# Editing a nanobody against L-rhamnose mutarotase

Target, L-rhamnose mutarotase from Pseudomonadota: MKTFVRILDLKDDDRLIEEYKRHHKAVWPQVIQSLRKTGVIDMNIYAFGNRLVMLLATEDEYQPEDAFQQYLSFDPACVEWEEKMGQYQQPVPGAPPGAKWVSMECCFSLSDYQ

Starting nanobody, numbered sequentially: QVQLAESGGGLVQPGGSLRLSCSASGGFDGFSILGWYRQAPGKQRELVASIYNFMFTLTNYADSVKGRFTISRDNVEKRVYLEMNNLKPEDTAVYYCNARKLGVNYWGQGTQVTVSS

A model of the two together, with the target as the first chain:
Amino acid sequence: MKTFVRILDLKDDDRLIEEYKRHHKAVWPQVIQSLRKTGVIDMNIYAFGNRLVMLLATEDEYQPEDAFQQYLSFDPACVEWEEKMGQYQQPVPGAPPGAKWVSMECCFSLSDYQ
Amino acid sequence: QVQLAESGGGLVQPGGSLRLSCSASGGFDGFSILGWYRQAPGKQRELVASIYNFMFTLTNYADSVKGRFTISRDNVEKRVYLEMNNLKPEDTAVYYCNARKLGVNYWGQGTQVTVSS
């Protein structure tokens, strides 16, 4: 099982933040099914103000770019969903040009110690 | 109304290089799908390269340009680029910048690239 921790900002507007959260209480079934077909085991998104943190758990064979390409290809609704969510999102400071979610570096793991 | 403008086209010898640039009125904020297309005389417009800035960033290239062309985006200069290396006569075409937002495609006017000895 692979684990990714990713961050993203929402546009700093209370109404847009609440709309984003509301959409994620009823994600389109086609999006959910397509995520599962590509080896996503679990996905949790946490919010503090406009900052989001995603915990993504995947199968060991999961390759992000290849799997996400497949996700987008399973149903046109997946591209539509990603475009819709894009309206709420903005890059975190220091993100690569154009990037939305960016992966965080693990800088401490208790399991490295006895 | 979004207006796209391409630049950097021209005449180049086979094996040469060019860098195309695209700007948008108001920048590319709110656009998650950006690309370059081309159209040769008598042919349909075809995808050359694209960037999808979604949950993951994806880049796609036509098979005929893989390894030779690179698409990139610059947030500071608010531009989208196409680096074209090892150009061939079959790359001769009008190149169009494309940006997509909520199912709506915006296109530039095109810039001519001619590869000829």

All structures and binding effects described here were computed, not measured.

## CDR2 and the neighboring loops

The first design made the edit L58I in CDR2, where the binder's leucine lay against target E65, F68 and Q69. What L58I did to predicted binding was leave it about the same. Isoleucine kept E65 and F68 but lost Q69, so a similarly sized hydrophobe seemed adequate. The starting sequence remained the current lead.

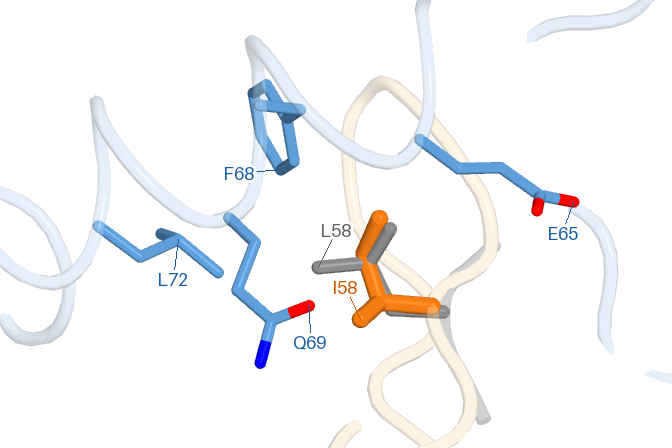
L58I near target E65, F68, Q69 and L72, with the old side chain gray, the new one orange and target residues blue. In every panel, a dashed line is a polar contact in that particular model; the discussion ignores those that don't recur across predictions.

Next came N53S/F56V, also in CDR2. Binder N53 hydrogen-bonded to the backbone of target G98, while F56 rested on target R6, P64 and F68. Carrying both edits, the binder was predicted to attach far less firmly. No reliable pose emerged. Both side chains had shrunk, plausibly leaving gaps, but the pair could not show which mattered.

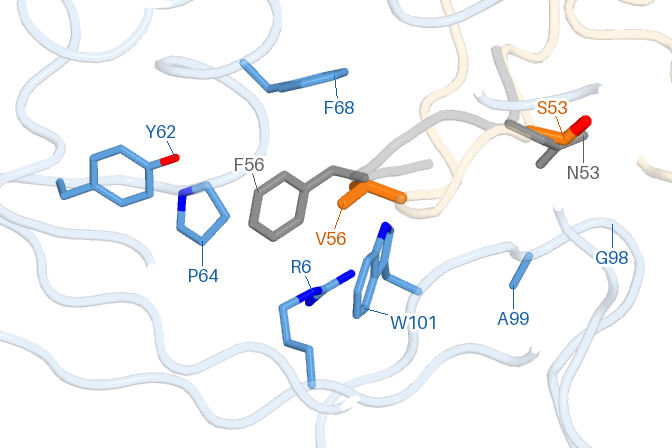
N53S/F56V laid onto the earlier pose, near target R6, P64, F68 and G98.

In CDR3, K101R replaced a lysine that only grazed target E83. This variant was predicted to be roughly affinity-preserving. Arginine settled against target Q87 with the same positive charge, apparently a minor change at the rim, and was not kept.

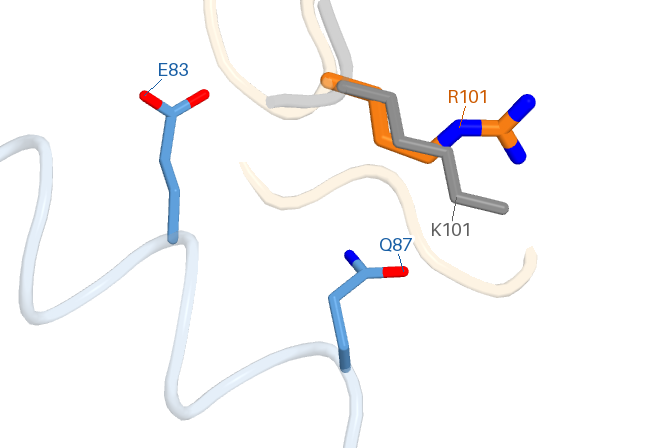
K101R beside target E83 and Q87.

F56T changed only the binder ring that sat on target R6, P64 and F68. For the modelled complex, this was a strongly affinity-reducing change, and the binder could not be placed with confidence. Small, polar threonine probably could not cover the surface that phenylalanine had. Losing this ring might also have been enough to explain N53S/F56V.

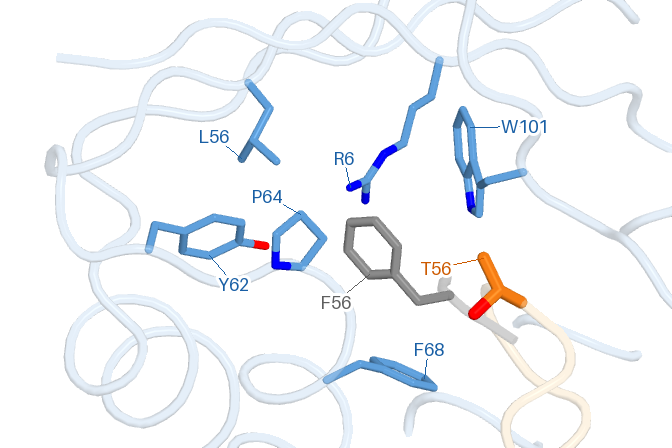
F56T among target R6, L56, P64, F68 and W101.

N53T/T57N altered the binder's hydrogen-bond partner for target G98, along with a CDR2 threonine that just brushed target E65 and A99. With these edits, the complex was expected to be much less stable, and it had no dependable pose. Threonine at 53 may have been too short to reach G98, though T57N could equally have disturbed the loop.

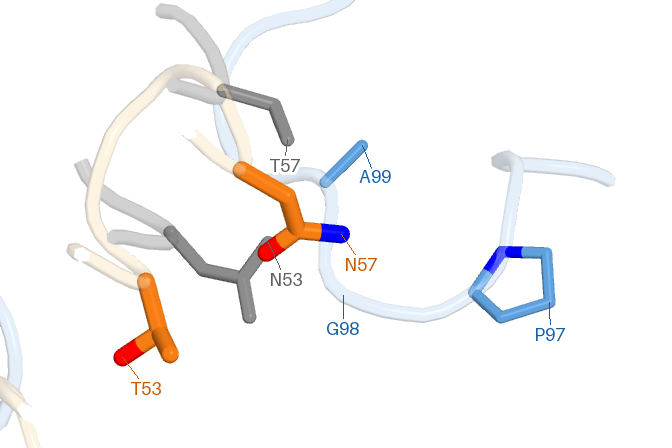
N53T/T57N near target P97, G98 and A99.

## Around target E83 and L72

I33E/L102N edited CDR1 and CDR3 together. Binder I33 leaned on target E83, while L102 packed against E83 and Q87 and hydrogen-bonded to E83 through its backbone. The takeaway was that predicted binding deteriorated sharply, leaving no trustworthy pose. Both edits removed hydrophobic cover, and I33E could also have set one negative charge against another. Their effects could not be separated.

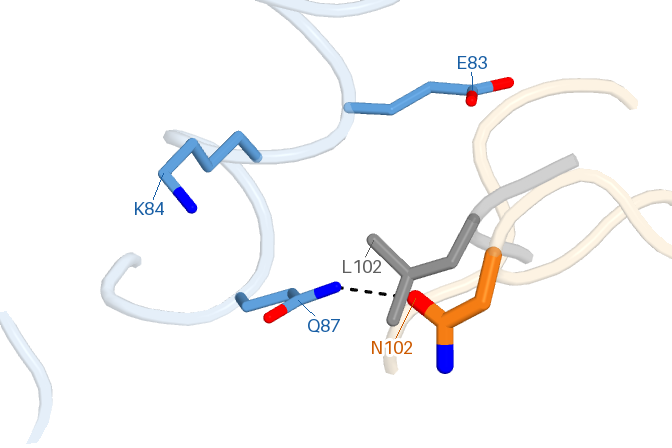
The L102N edit beside target E83, K84 and Q87.

F54L replaced the CDR2 ring nestled among target F68, L72, E82 and E83. Its predicted effect was to weaken binding greatly, with no convincing placement of the binder. Hydrophobicity alone was apparently not enough here, and leucine's shorter, forked side chain may have fitted poorly.

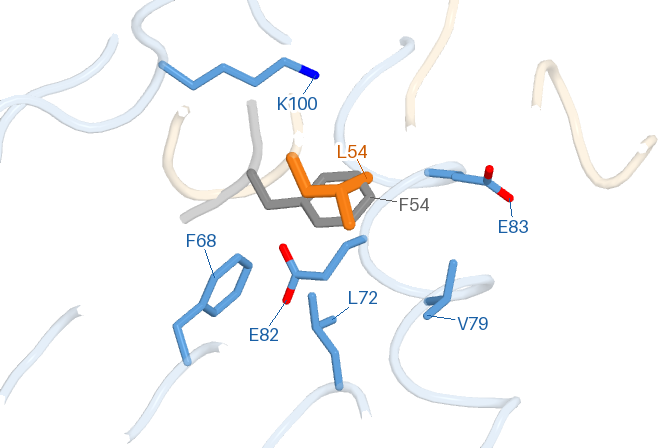
F54L among target F68, L72, E82 and E83.

Y52R swapped out a CDR2 tyrosine that made only glancing contact with target L72. Carrying it, the binder was expected to attach about as firmly as before. Arginine found a hydrogen bond to target Q69, but such a bond may gain little when it must compete with water. The current lead stayed unchanged.

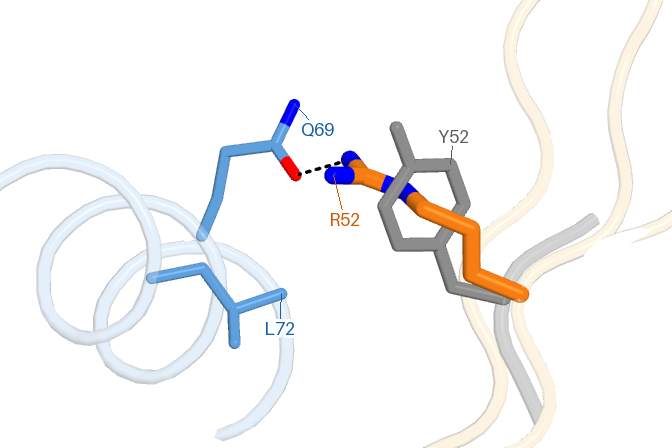
Y52R beside target Q69 and L72.

## CDR1 facing target K100

S32R replaced the CDR1 serine that hydrogen-bonded to target K100. The prediction marked this variant as strongly affinity-lowering and gave no reliable pose. A long, positive side chain next to that lysine could have caused both crowding and repulsion.

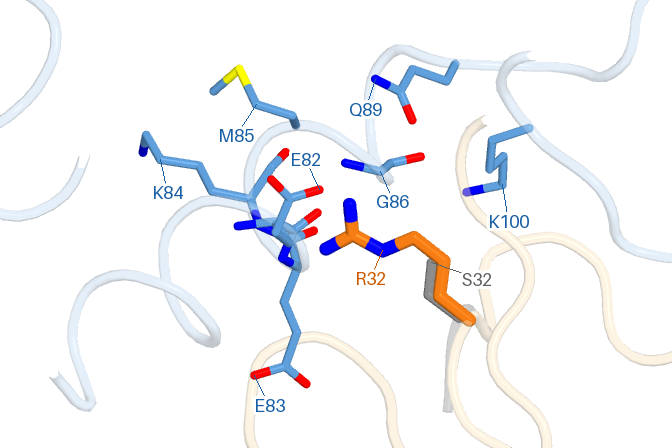
S32R laid onto the earlier pose, near target E82, E83, G86 and K100.

S32E put a negative charge in place of the same serine and its bond to target K100. In the modelled complex, this was an affinity-reducing change, though a milder one than S32R. Glutamate formed a salt bridge with K100 and packed on target E83. Elsewhere, binder M55, F56 and R100 gained some packing, but M55 lost its backbone hydrogen bonds to target R6 and E82 and its contact with target M43. Together, the two variants suggested that a larger, charged residue at 32 unsettled the fit, even when its charge complemented K100.

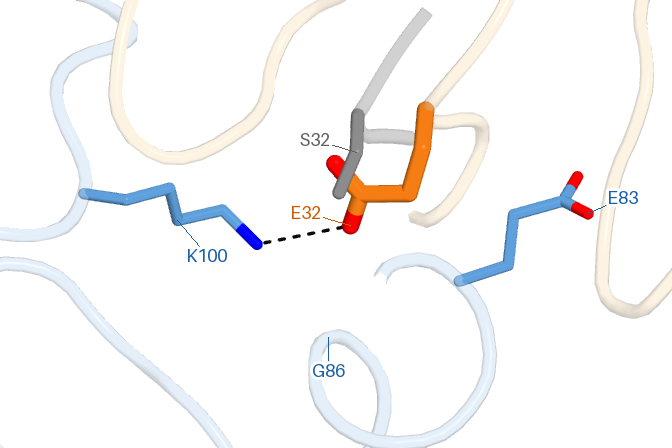
S32E beside target E83, G86 and K100.

## The target's P91–K100 loop and the F68 surface

N53W/L102I changed the binder asparagine that bonded to target G98 and the leucine that lay on target E83 and Q87. With this pair, the complex was predicted to be more stable, and the design became the current lead.

W53 kept a hydrogen bond to the G98 backbone, spread across target P91, A99 and K100, and bonded to K100 through its own backbone. I102 preserved leucine's packing, although the backbone bond to E83 was absent. Binder D29 gained a salt bridge with target K11, while the bonds from binder S32 to K100 and binder M55 to E82 disappeared. Tryptophan offers a broad nonpolar face along with an NH donor, which plausibly suited this loop, but neither edit was tested alone.

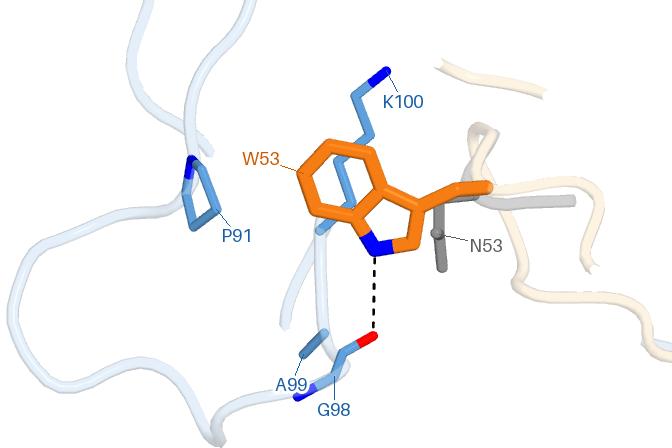
The N53W edit against target P91, G98, A99 and K100.

F56T was then tried on the new current lead, where binder F56 still contacted target R6, P64 and F68. Here the takeaway was a steep fall in predicted binding, again without a dependable pose. The added packing around W53 evidently could not make up for the missing ring.

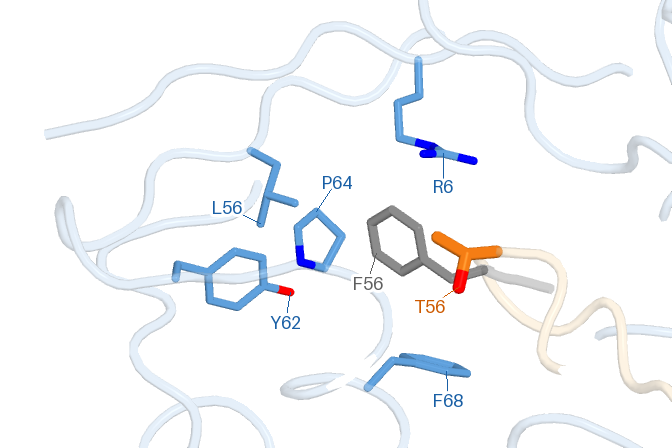
F56T laid onto the earlier pose, near target R6, L56, P64 and F68.

L58I also returned, replacing the binder leucine on target E65, F68 and Q69. This time, what it did to predicted binding was strengthen it, and the edit joined N53W/L102I in the current lead. Isoleucine touched the same target residues as leucine, now including Q69, so the contacts did not explain the gain. Its value seemed to depend on the surrounding sequence.

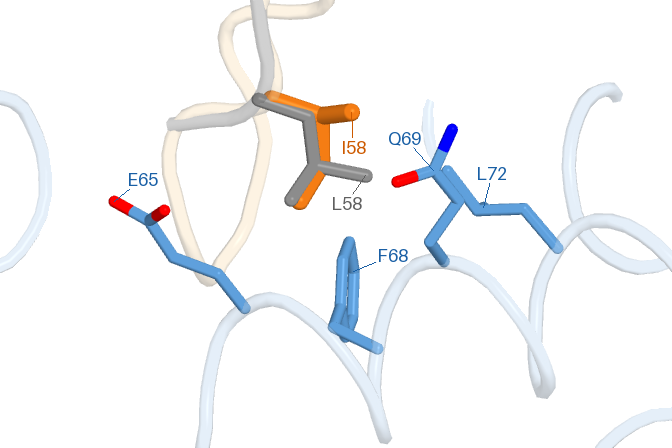
L58I beside target E65, F68, Q69 and L72.

## The target's V79–E83 helix and nearby F68

I33K replaced the CDR1 isoleucine resting on target E83. Carrying it, the binder was predicted to hold on far less firmly. Lysine only skimmed target V79 and E83 and formed no salt bridge. Since the design containing I33E had also fared badly, this position probably needed compact hydrophobic packing more than a charge of either sign.

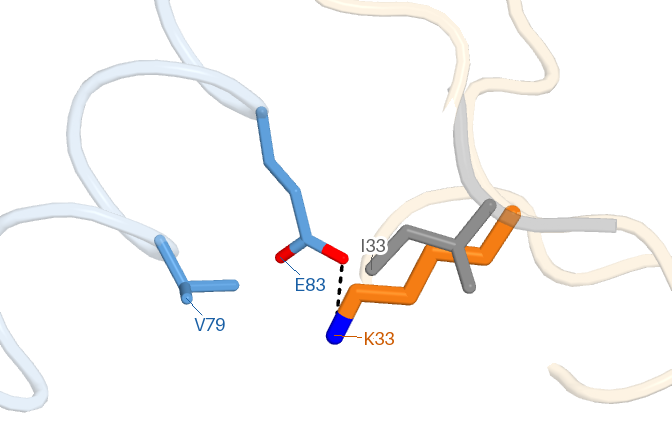
I33K beside target V79 and E83.

F54M revisited the binder ring enclosed by target F68, L72, E82 and E83. This variant was predicted to be affinity-enhancing and became the current lead. Methionine retained F68, L72 and E82 but gave up E83, and binder W53 lost its backbone bond to target K100, so added contacts were not the explanation. A long, unbranched, flexible side chain may have adapted to the site in a way leucine could not, although leucine had been tried only in the starting sequence.

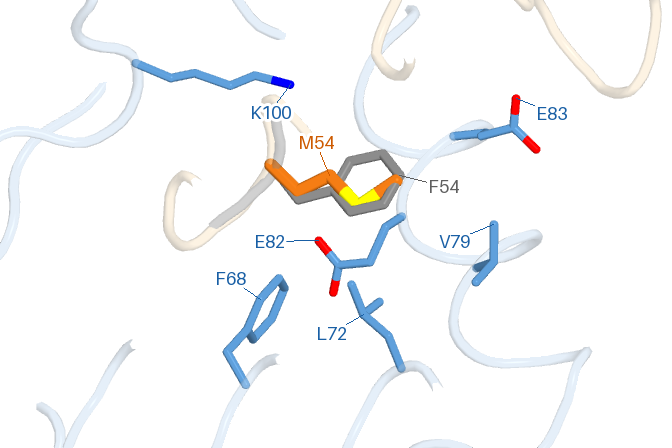
F54M among target F68, L72, V79, E82 and E83.

M54Y/I58R replaced that binder methionine, which lay on target F68, L72 and E82, and the isoleucine that now touched target E65 and F68. For the modelled complex, this was a severely affinity-reducing change, with no credible pose. Tyrosine's hydroxyl may have crowded the site, or arginine may have spoiled the nonpolar packing on F68 despite the nearby E65. Neither edit was isolated, and neither was kept.

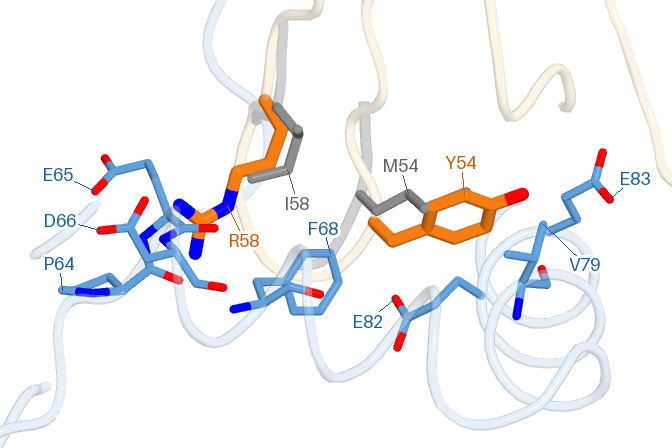
M54Y/I58R laid onto the earlier pose, near target E65, F68, E82 and E83.

## What this target wants from a binder

The best design overall carried N53W/F54M/L58I/L102I. It was predicted to bind far better than the starting nanobody, with a confidently modelled interface.

Its sequence: QVQLAESGGGLVQPGGSLRLSCSASGGFDGFSILGWYRQAPGKQRELVASIYWMMFTITNYADSVKGRFTISRDNVEKRVYLEMNNLKPEDTAVYYCNARKIGVNYWGQGTQVTVSS

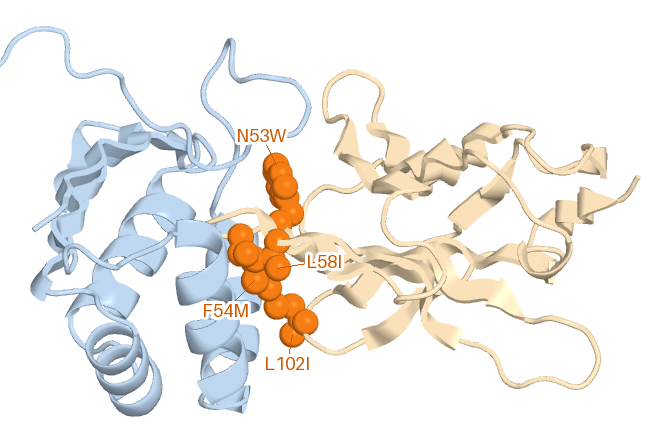
The whole final complex, with the target pale blue, the binder pale orange and the changed side chains as orange spheres.

The predictions favored a largely hydrophobic CDR2 gathered around target F68. At binder position 54, they preferred methionine, with phenylalanine workable and leucine poor. Binder M55, never edited, packed against the target's M43, M54, F68 and W101 and bonded through its backbone to target R6. Position 56 appeared to need its large aromatic ring, while 58 suited leucine or, in the later background, isoleucine.

On either side of that core, the favored design had tryptophan at binder 53 against the target's P91–K100 loop, and isoleucines at 33 and 102 covering target E83, with a small serine at 32. Binder D29 paired with target K11, and framework residues N60, N75 and V76 added contacts with target Q69 and the loop around P97, though none of these was varied. Arginine at binder 52 or 101 made little predicted difference.

The predictions argued against shrinking F56, putting leucine at 54, or introducing charge at 32 or 33. Around this target's charged residues, they favored well-fitted nonpolar packing over simply supplying the opposite charge.